# Side-chain changes in a minibinder against a Flavonifractor ATPase

The target was an ATPase from an unclassified Flavonifractor, and the sequence used may represent a single domain. The binding site was a mostly helical surface, with exposed hydrophobic side chains among charged and polar ones.

Target sequence: MDNRYEYVKALCWDYWTQKSGELITISKEDVAREQTDGGPWPASYLESLAVYRAICERLVARDVVLFHCSALAYRQRGYLFAAPSGTGKSTHTRLWREVLGDAVRMINDDKPLLKVTSEGVTVYGTPFAGKEGLQENSSAPVAGIVLLHQAEANHIRRLSPREAYPMLLNQTYRPKDGAGLMKTLELVQRLSQLPVYSMGCTISREVVALAVQNLTGQELPS

Starting binder, 64 residues: MQFMVIKFPDGAVLHAHSDGREVELFQKPGESPEEFVERFKEELKKKGIEVTDEELEEILRQLQ

The two are predicted to dock like this:
């Protein structure tokens, strides 16, 4: 495949216009490395993953990380839901949309970008979303992060930054080069200073009330 | 070797990277900085990552 694919450039255009300006080059070997056990996957999909990985490698120098989560906006604040076990984030944010309706706006369902500065964290939507295709070219200031796992009963607990750090790092893309890696660790340490929760979930609507109360301090609207 | 000391009120994390090899080590509850650095040195050895006495002294200083 050609390392300057027009399809992939078109896919990314609306999200990263003008500010980047840099040429990204993808080899056949880069595309081949994206193939995983869930496949075989279409070549165009593997191409898009290889491009996204190359972009994320460069963005870390600009205080931007890829964080594997489902991101939504609620009352102008961003909330991020990650599932270290690999399942449940889209289900949880779907429940938010079902319970809260138009008050919830999806930013990105799988692969948003986080801009991490000393002043705060902002989540940005990208063209790379989960299988439901829920993404927007929008942003919000991040007010909380929830690390989801399945449980027999709903519960939620605020994590200390030290507890949160390894779990957040596990959901963050790690650059290959050492300087990029060290920068990523610094940014994840800053992420750990946000309100971060561990949440055990059943597949039930009651989980939304518990999450909203802990994340916002507010009850669900009647 | 590139390394980073990440401090939290209740313990620290040590990272190292050398030529694609990584070590990540979490301080145990109650582990002194000296015990932690010694354990990190052993993990670096297992990965074949060379570390100098000067680097170990700097890590220990940052853990204080």
């Amino acid at each position: 495949m050609d390392n300057r694919y027009e399809y992939v450039k078109a896919l990314c255009w609306d999200y990263w216009t003008q500010k980047s300006g840099e040429l990204i080059t993808i080899s056949k070997e880069d595309v081949a490395r994206e193939q995983t056990d869930g496949g075989p996957w279409p070549a165009s999909y593997l191409e898009s993953l290889a491009v996204y990985r190359a972009i994320c490698e460069r963005l870390v120098a600009r205080d931007v990380v890829l964080f594997h989560c489902s991101a939504l906006a609620y009352r102008q604040r961003g909330y991020l839901f990650a599932a270290p076990s690999g399942t449940g984030k889209s289900t949880h944010t779907r429940l938010w949309r079902e319970v809260l309706g138009d008050a919830v706006r999806m930013i990105n369902d799988d692969k948003p970008l986080l801009k991490v500065t000393s002043e705060g964290v902002t989540v940005y939507g990208t063209p790379f979303a989960g299988k439901e295709g829920l993404q927007e070219n929008s942003s919000a200031p991040v007010a909380g992060i929830v690390l989801l796992h399945q449980a027999e009963a709903n519960h939620i607990r605020r994590l200390s930054p030290r507890e949160a750090y390894p779990m957040l790092l596990n959901q963050t893309y790690r650059p290959k080069d050492g300087a990029g890696l060290m920068k990523t660790l610094e940014l994840v340490q800053r992420l750990s200073q946000l309100p971060v929760y561990s949440m055990g979930c059943t597949i039930s609507r009651e989980v939304v009330a518990l999450a909203v109360q802990n994340l916002t301090g507010q009850e669900l609207p009647s | 070797m590139q390394f980073m000391v990440i401090k939290f009120p209740d313990g620290a994390v040590l990272h190292a990277h050398s030529d694609g090899r990584e070590v990540e080590l979490f301080q145990k509850p109650g582990e002194s900085p000296e015990e932690f650095v010694e354990r990190f040195k052993e993990e670096l050895k297992k990965k074949g990552i060379e570390v100098t006495d000067e680097e170990l002294e700097e890590i220990l200083r940052q853990l204080q």

The binder met this surface with three β-strands and adjoining loops. All structures and binding outcomes were computed, and none was measured. Each variant was made from the working design, the best up to that point, and compared with it.

## 1. p.Pro9Ala and p.His15Tyr

Introducing p.Pro9Ala and p.His15Tyr into the binder greatly decreased its predicted affinity. Binder Pro9, in a loop, had made no consistent target contact, whereas His15, on the second strand, had hydrogen-bonded to target Tyr165 and rested against target Leu185. The variant could not be placed reliably. A longer tyrosine may have disturbed that bond, or alanine may have loosened the loop. The starting design was kept.

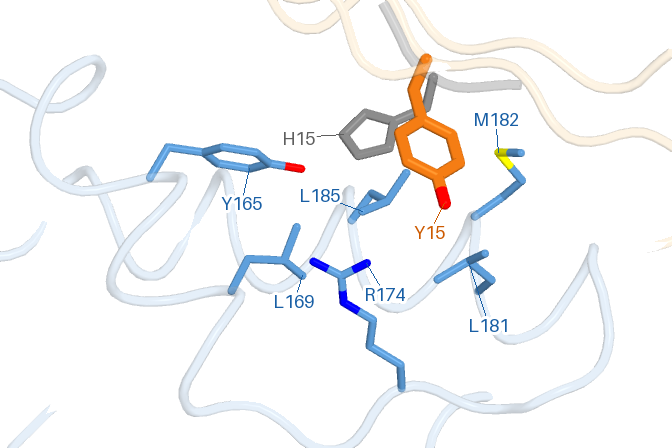
Binder p.His15Tyr is shown near target Tyr165 and Leu185, with old side chains gray, new ones orange and target residues blue in all close-ups. Only one of the repeated predictions is pictured each time, with dashes for its possible hydrogen bonds; some don't hold up in repeat predictions, and the text doesn't count them.

## 2. p.His15Tyr and p.Glu22Phe

Pairing p.His15Tyr with p.Glu22Phe appeared to hurt predicted binding severely. Binder Glu22, on the third strand, had formed a salt bridge with target Arg174 and touched target Leu181. Again no dependable complex emerged, and the pair was dropped. The shared tyrosine suggested that position 15 was sensitive, although it had not been tested alone.

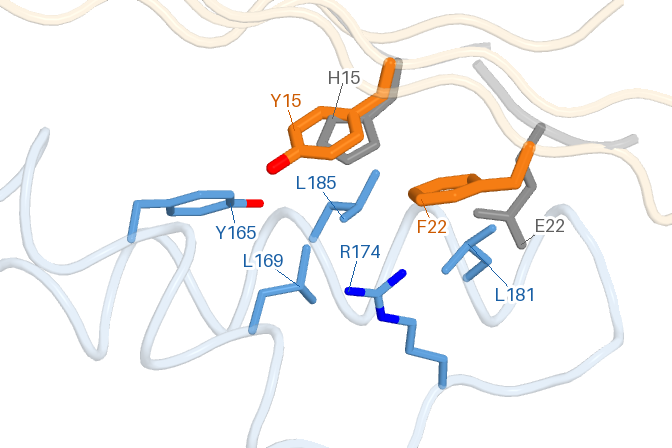
Binder p.His15Tyr and p.Glu22Phe are shown with target Tyr165, Arg174, Leu181 and Leu185.

## 3. p.Phe3Trp and p.Glu22Phe

Set against the working design, the p.Phe3Trp and p.Glu22Phe variant was far inferior in predicted binding. Binder position 3, on the first strand, only grazed target Met182 with either ring. Binder Phe22 kept the contact with target Leu181 but could not form the salt bridge.

Binder His15 gained packing against target Tyr165, while target Gln189 lost its hydrogen bond to the binder Lys7 backbone and its contact with binder Phe8. The bulkier tryptophan may have shifted the first strand, but the two effects could not be separated. Neither change was kept.

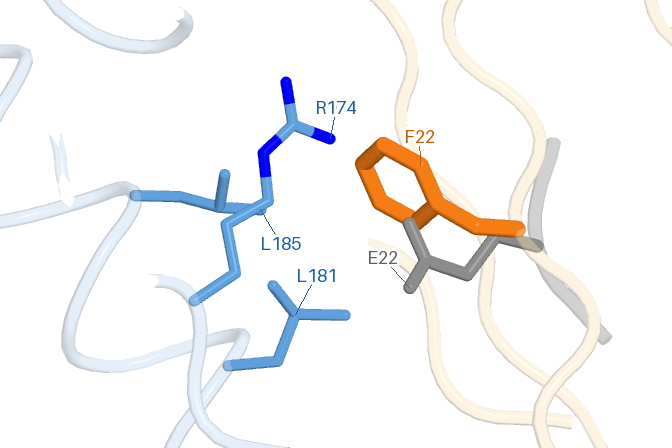
Binder p.Glu22Phe is shown with target Arg174, Leu181 and Leu185.

## 4. p.Met4Tyr and p.Ile6Glu

Introducing p.Met4Tyr and p.Ile6Glu sharply lowered the predicted affinity. On the binder's first strand, Met4 had lain against target Met182 and Leu185, and Ile6 against target Tyr165 and Gln189. The model gave no trustworthy placement for the variant, which was discarded. Burying a carboxylate in place of isoleucine would probably be costly, and a rigid tyrosine might not fit where flexible methionine had.

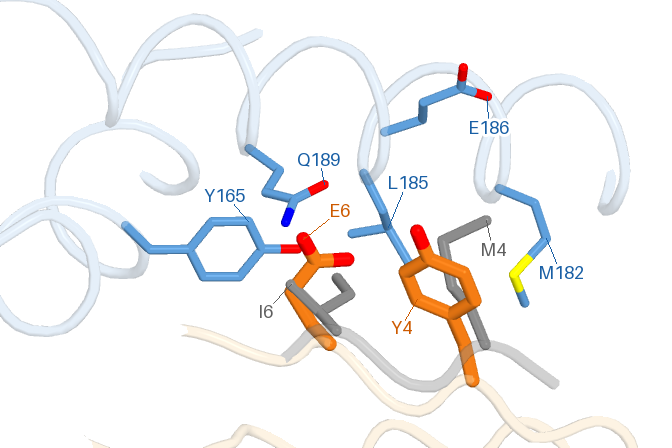
Binder p.Met4Tyr and p.Ile6Glu are shown with target Tyr165, Met182, Leu185 and Gln189.

## 5. p.Gln2Leu and p.His17Trp

Together, p.Gln2Leu and p.His17Trp appeared to help predicted binding. On the binder's first strand, Leu2 kept glutamine's contact with target Gly178 and also reached target Met182. On the second, Trp17 covered target Gly178 and Leu181, as histidine had, and extended to target Asp177. Binder Phe26 also gained contact with target Tyr165.

Glycine leaves the helix backbone exposed, so larger or more hydrophobic side chains plausibly covered this patch better. Both changes entered the working design, with their separate contributions unknown.

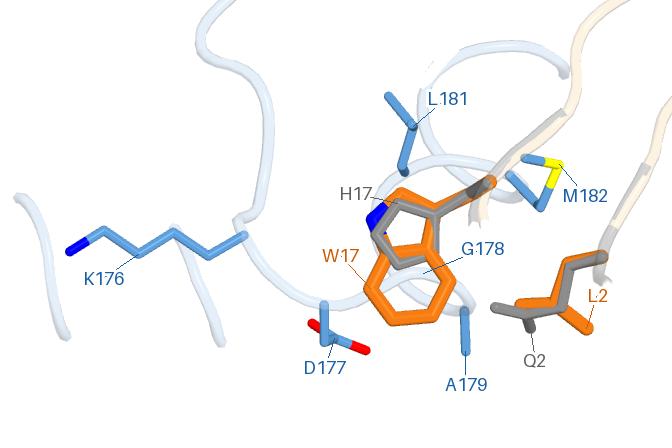
Binder p.His17Trp and p.Gln2Leu are shown with target Asp177, Gly178, Leu181 and Met182.

## 6. p.Ala12Leu and p.Val13Met

The variant carrying p.Ala12Leu and p.Val13Met fell far below the working design in predicted binding. On the binder's second strand, Leu12 brushed target Arg162 where alanine had made no stable contact, and Met13 met target Tyr165 as valine had.

Binder Pro9 gained contact with target Pro161, but Tyr165 lost its hydrogen bond to binder His15 and its contact with binder Phe26. Binder Phe8 also left target Gln189. The added bulk may have unsettled the arrangement around Tyr165, and both changes were dropped.

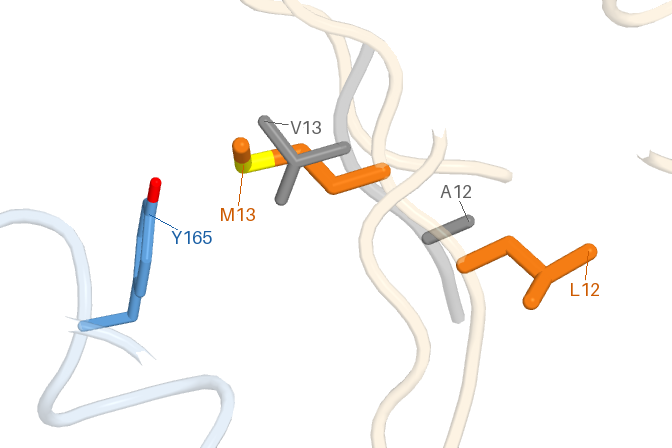
Binder p.Val13Met and p.Ala12Leu are shown with target Tyr165.

## 7. p.Phe3Met and p.His15Arg

Introducing p.Phe3Met and p.His15Arg markedly reduced the predicted affinity and left the binder's position uncertain. Long, charged arginine may have been a poor substitute for binder His15 between target Tyr165 and Leu185. Binder Phe3 had only skimmed target Met182, so any cost there may have involved the binder's own fold. The working design stood.

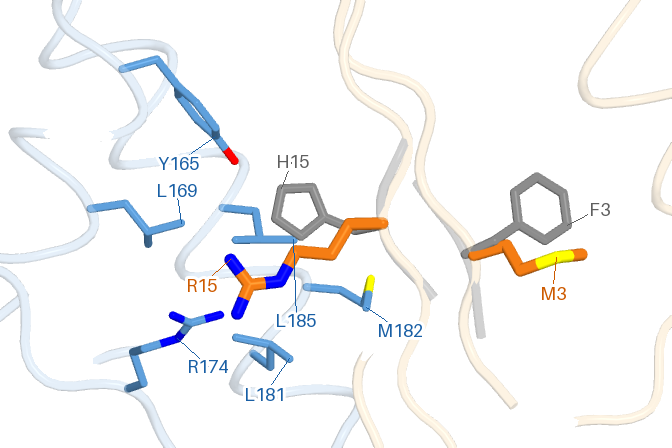
Binder p.His15Arg and p.Phe3Met are overlaid on the earlier pose, with target Tyr165, Met182 and Leu185.

## 8. p.Lys7Leu and p.Phe8Val

The combination of p.Lys7Leu and p.Phe8Val seemed very damaging to predicted binding. Binder Lys7 had bonded to target Gln189 through its backbone, which leucine could in principle also do. Binder Phe8, on the same strand, had spanned target Pro161, Arg162, Tyr165 and Gln189, a surface that valine was probably too small to cover. No reliable complex was available to check this, and the variant was set aside.

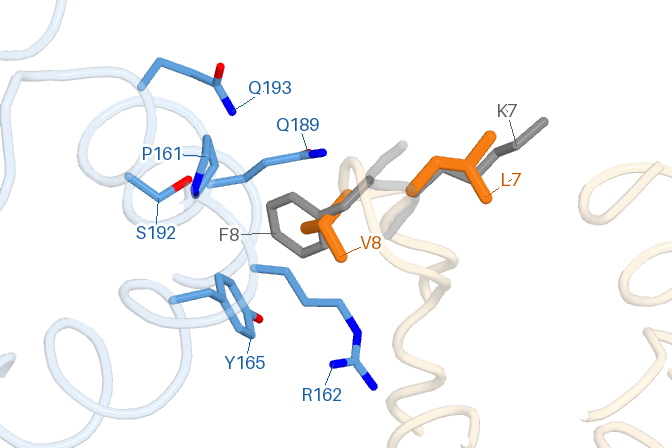
Binder p.Phe8Val and p.Lys7Leu are overlaid on the earlier pose, with target Pro161, Arg162, Tyr165 and Gln189.

## 9. p.Leu2Met and p.Phe8Leu

Compared with the working design, the p.Leu2Met and p.Phe8Leu variant was predicted to bind far less well. The binder was modelled in a different place. Its position 2 left target Gly178 and Met182 for Thr17, Gln18, Lys19 and Ser20, and its position 8 moved to target Ile26. Losing the aromatic ring may have weakened the original site, although Met2 could have contributed. Neither change was retained.

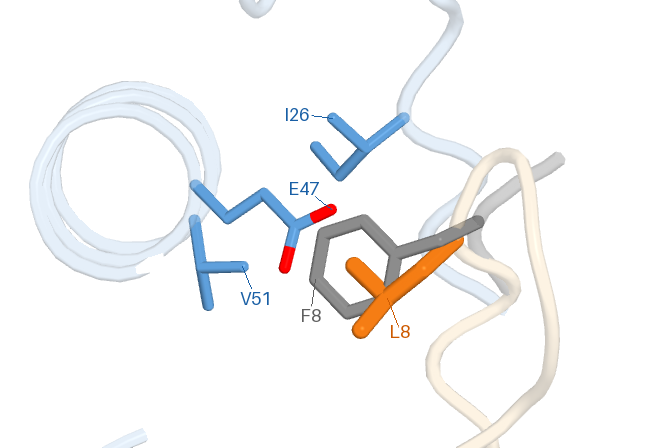
Binder p.Phe8Leu is shown with the old binder overlaid on the new pose, near target Ile26, Glu47 and Val51.

## 10. p.Ala12Gly and p.Ala16Ile

Introducing p.Ala12Gly and p.Ala16Ile caused a large fall in predicted affinity, with no credible placement of the binder. On its second strand, Ala12 had lacked a persistent target contact and Ala16 had only brushed target Met182. These contacts did not explain the loss, which might have arisen within the binder's fold. Both alanines were kept.

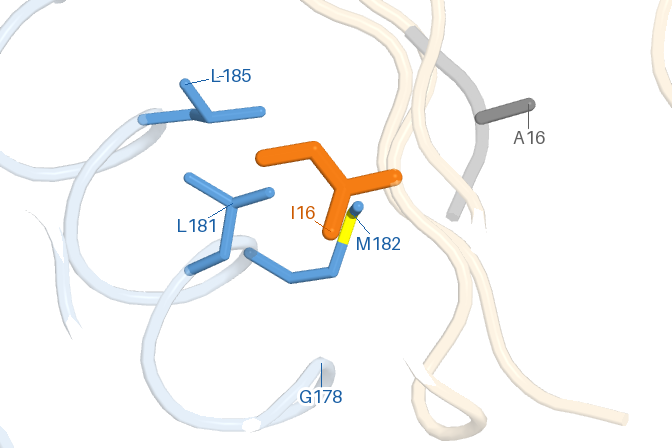
Binder p.Ala16Ile is overlaid on the earlier pose, with target Gly178, Leu181, Met182 and Leu185.

## 11. p.Asp10Ser and p.Glu22Ile

The pair p.Asp10Ser and p.Glu22Ile appeared to harm predicted binding greatly. Binder Asp10, in a loop, had lain against target Arg162, and binder Glu22 had paired with target Arg174. The variant adopted another pose, with binder Ser10 hydrogen-bonded to target Glu47 and binder Ile22 against target Lys9. Removing both acids may have reduced attraction to the arginine-bearing site. The variant was discarded.

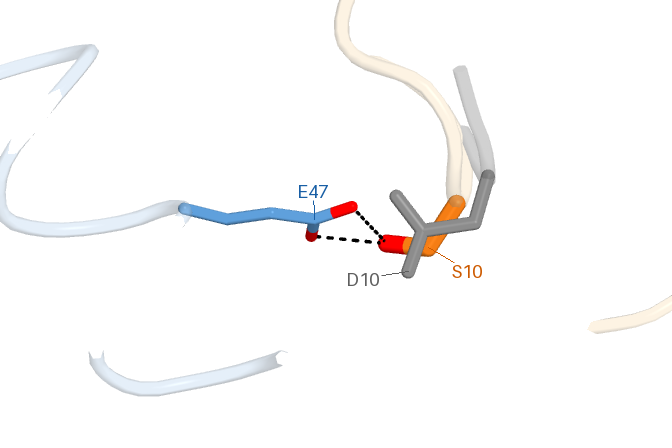
Binder p.Asp10Ser is shown with the old binder overlaid on the new pose, beside target Glu47.

## 12. p.Trp17Phe and p.Glu22Lys

Measured against the working design in the model, the p.Trp17Phe and p.Glu22Lys variant was inferior in predicted binding. Binder Phe17 kept target Leu181 and reached Leu185, but no longer covered Asp177 or Gly178. Binder Lys22 placed a positive charge near target Arg174, where the salt bridge had been, and binder Phe26 lost contact with target Tyr165. Repulsion and reduced coverage were both plausible causes, and neither change was kept.

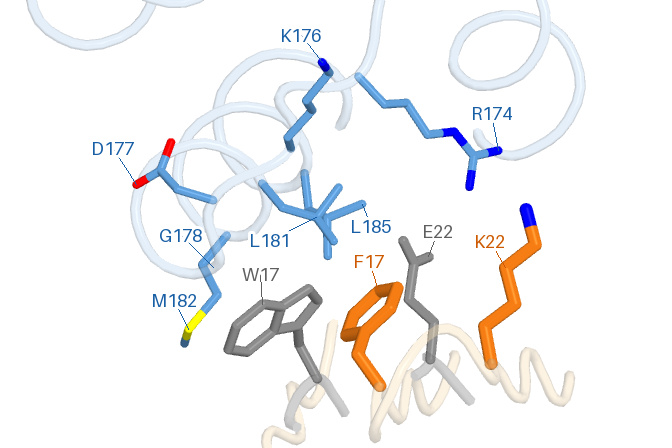
Binder p.Trp17Phe and p.Glu22Lys are shown with target Arg174, Asp177, Gly178, Leu181 and Leu185.

## 13. p.Ser18Lys and p.Phe26Trp

Introducing p.Ser18Lys and p.Phe26Trp increased the predicted affinity. Binder position 18, on the second strand, made no lasting target contact before or after. On the third strand, Trp26 kept phenylalanine's contacts with target Tyr165 and Pro166 and added Arg162, whose long side chain could suit a broad indole ring.

The gain came although binder Lys7 and Phe8 lost their interactions with target Gln189, and binder Val13 lost contact with Tyr165. Tryptophan was the likelier contributor, but an indirect effect of lysine remained possible. Both were carried forward.

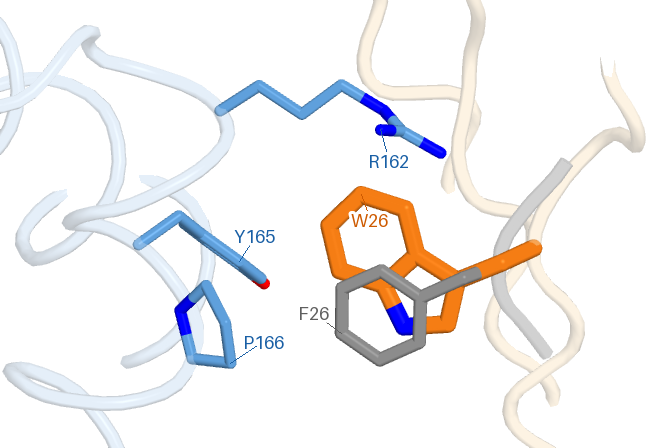
Binder p.Phe26Trp is shown with target Arg162, Tyr165 and Pro166.

## 14. p.Met4Lys and p.Glu22Phe

Combining p.Met4Lys with p.Glu22Phe seemed to benefit predicted binding. Binder Met4 had by now touched target Met182, Leu185 and Glu186. Lys4 kept the first two, presumably through its aliphatic stem, and formed no salt bridge with Glu186. Binder Phe22 gave up the bridge to target Arg174 but lay against both Leu181 and Leu185.

The binder Lys7 backbone bond to target Gln189 returned, while binder His15 lost packing against Tyr165 and Trp17 left Asp177. Hydrophobic coverage may have offset the lost charge pair. Because Phe22 had also appeared in variants 2 and 3, its value probably depended on the accompanying residues. Both changes joined the working design.

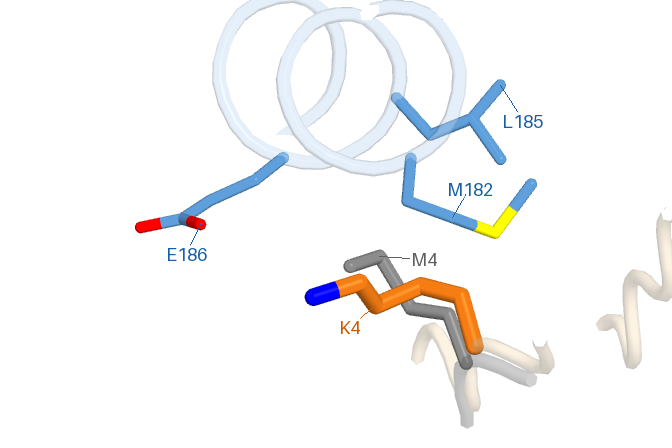
Binder p.Met4Lys is shown with target Met182, Leu185 and Glu186.

## 15. p.Ile6Ser and p.Gly11His

Relative to the working design, the p.Ile6Ser and p.Gly11His variant was much poorer in predicted binding and could not be positioned reliably. Binder Ile6 had filled space among target Tyr165, Leu185 and Gln189, which small, polar serine probably could not. Binder Gly11, at the start of the second strand, had only grazed target Arg162, but histidine may have strained the adjoining turn. The changes were dropped.

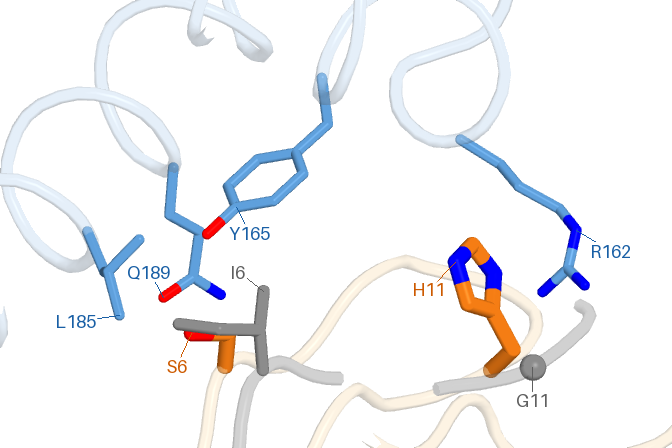
Binder p.Ile6Ser and p.Gly11His are shown with target Arg162, Tyr165, Leu185 and Gln189.

## 16. p.Phe3Val and p.Lys4Pro

Introducing p.Phe3Val and p.Lys4Pro steeply decreased the predicted affinity, and no convincing complex was obtained. Binder Lys4 had lain along target Met182 and Leu185, while Phe3 had only skimmed Met182. Proline lacks a backbone amide hydrogen and may have disrupted the first strand, and valine may have left a gap within the binder. Neither was adopted.

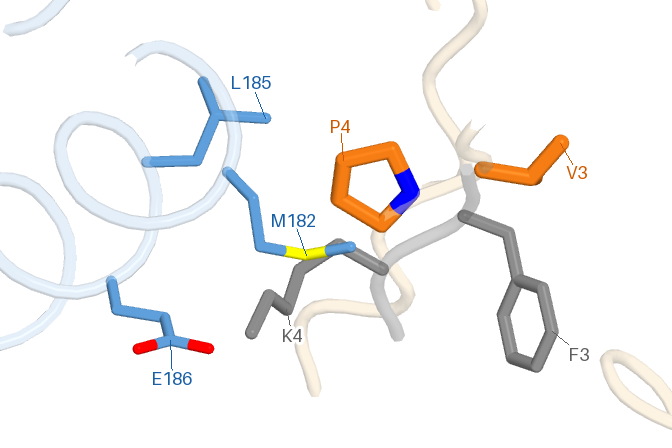
Binder p.Lys4Pro and p.Phe3Val are shown with target Met182, Leu185 and Glu186.

## Final design and target preferences

Variant 14 was the best design overall, with a confidently modelled interface and far better predicted binding than the start. It carried p.Gln2Leu, p.Met4Lys, p.His17Trp, p.Ser18Lys, p.Glu22Phe and p.Phe26Trp.

Final sequence: MLFKVIKFPDGAVLHAWKDGRFVELWQKPGESPEEFVERFKEELKKKGIEVTDEELEEILRQLQ

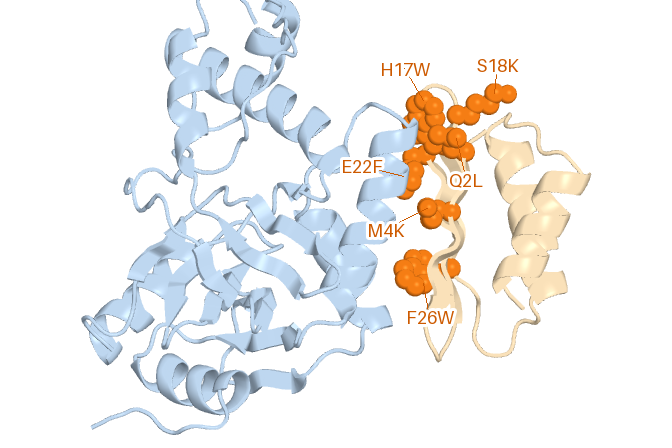
The final complex is shown with the target pale blue, the binder pale orange and side chains that differ from the start as orange spheres.

Although every change was tested as part of a pair, the predictions favored broad hydrophobic coverage of the target helices. Binder Leu2 and Trp17 covered the area around target Gly178, binder Phe22 covered target Leu181 and Leu185, and a long, flexible side chain at binder position 4 lay along target Met182.

Around target Tyr165, they favored aromatic Phe8 and Trp26, hydrophobic Ile6 and Val13, and a hydrogen bond from His15 in the binder. Binder Asp10 lay against target Arg162, and the backbones of binder Gln27 and Lys7 bonded to Arg162 and Gln189, respectively. The salt bridge to target Arg174 proved dispensable in the model.

The predictions disfavored variants with polar residues at binder position 6, smaller aliphatic ones at 8, tyrosine or arginine at 15, proline in the first strand, or a positive charge at 22. They also favored leaving binder Phe3, Gly11, Ala12 and Ala16 alone, even though these made little contact with the target.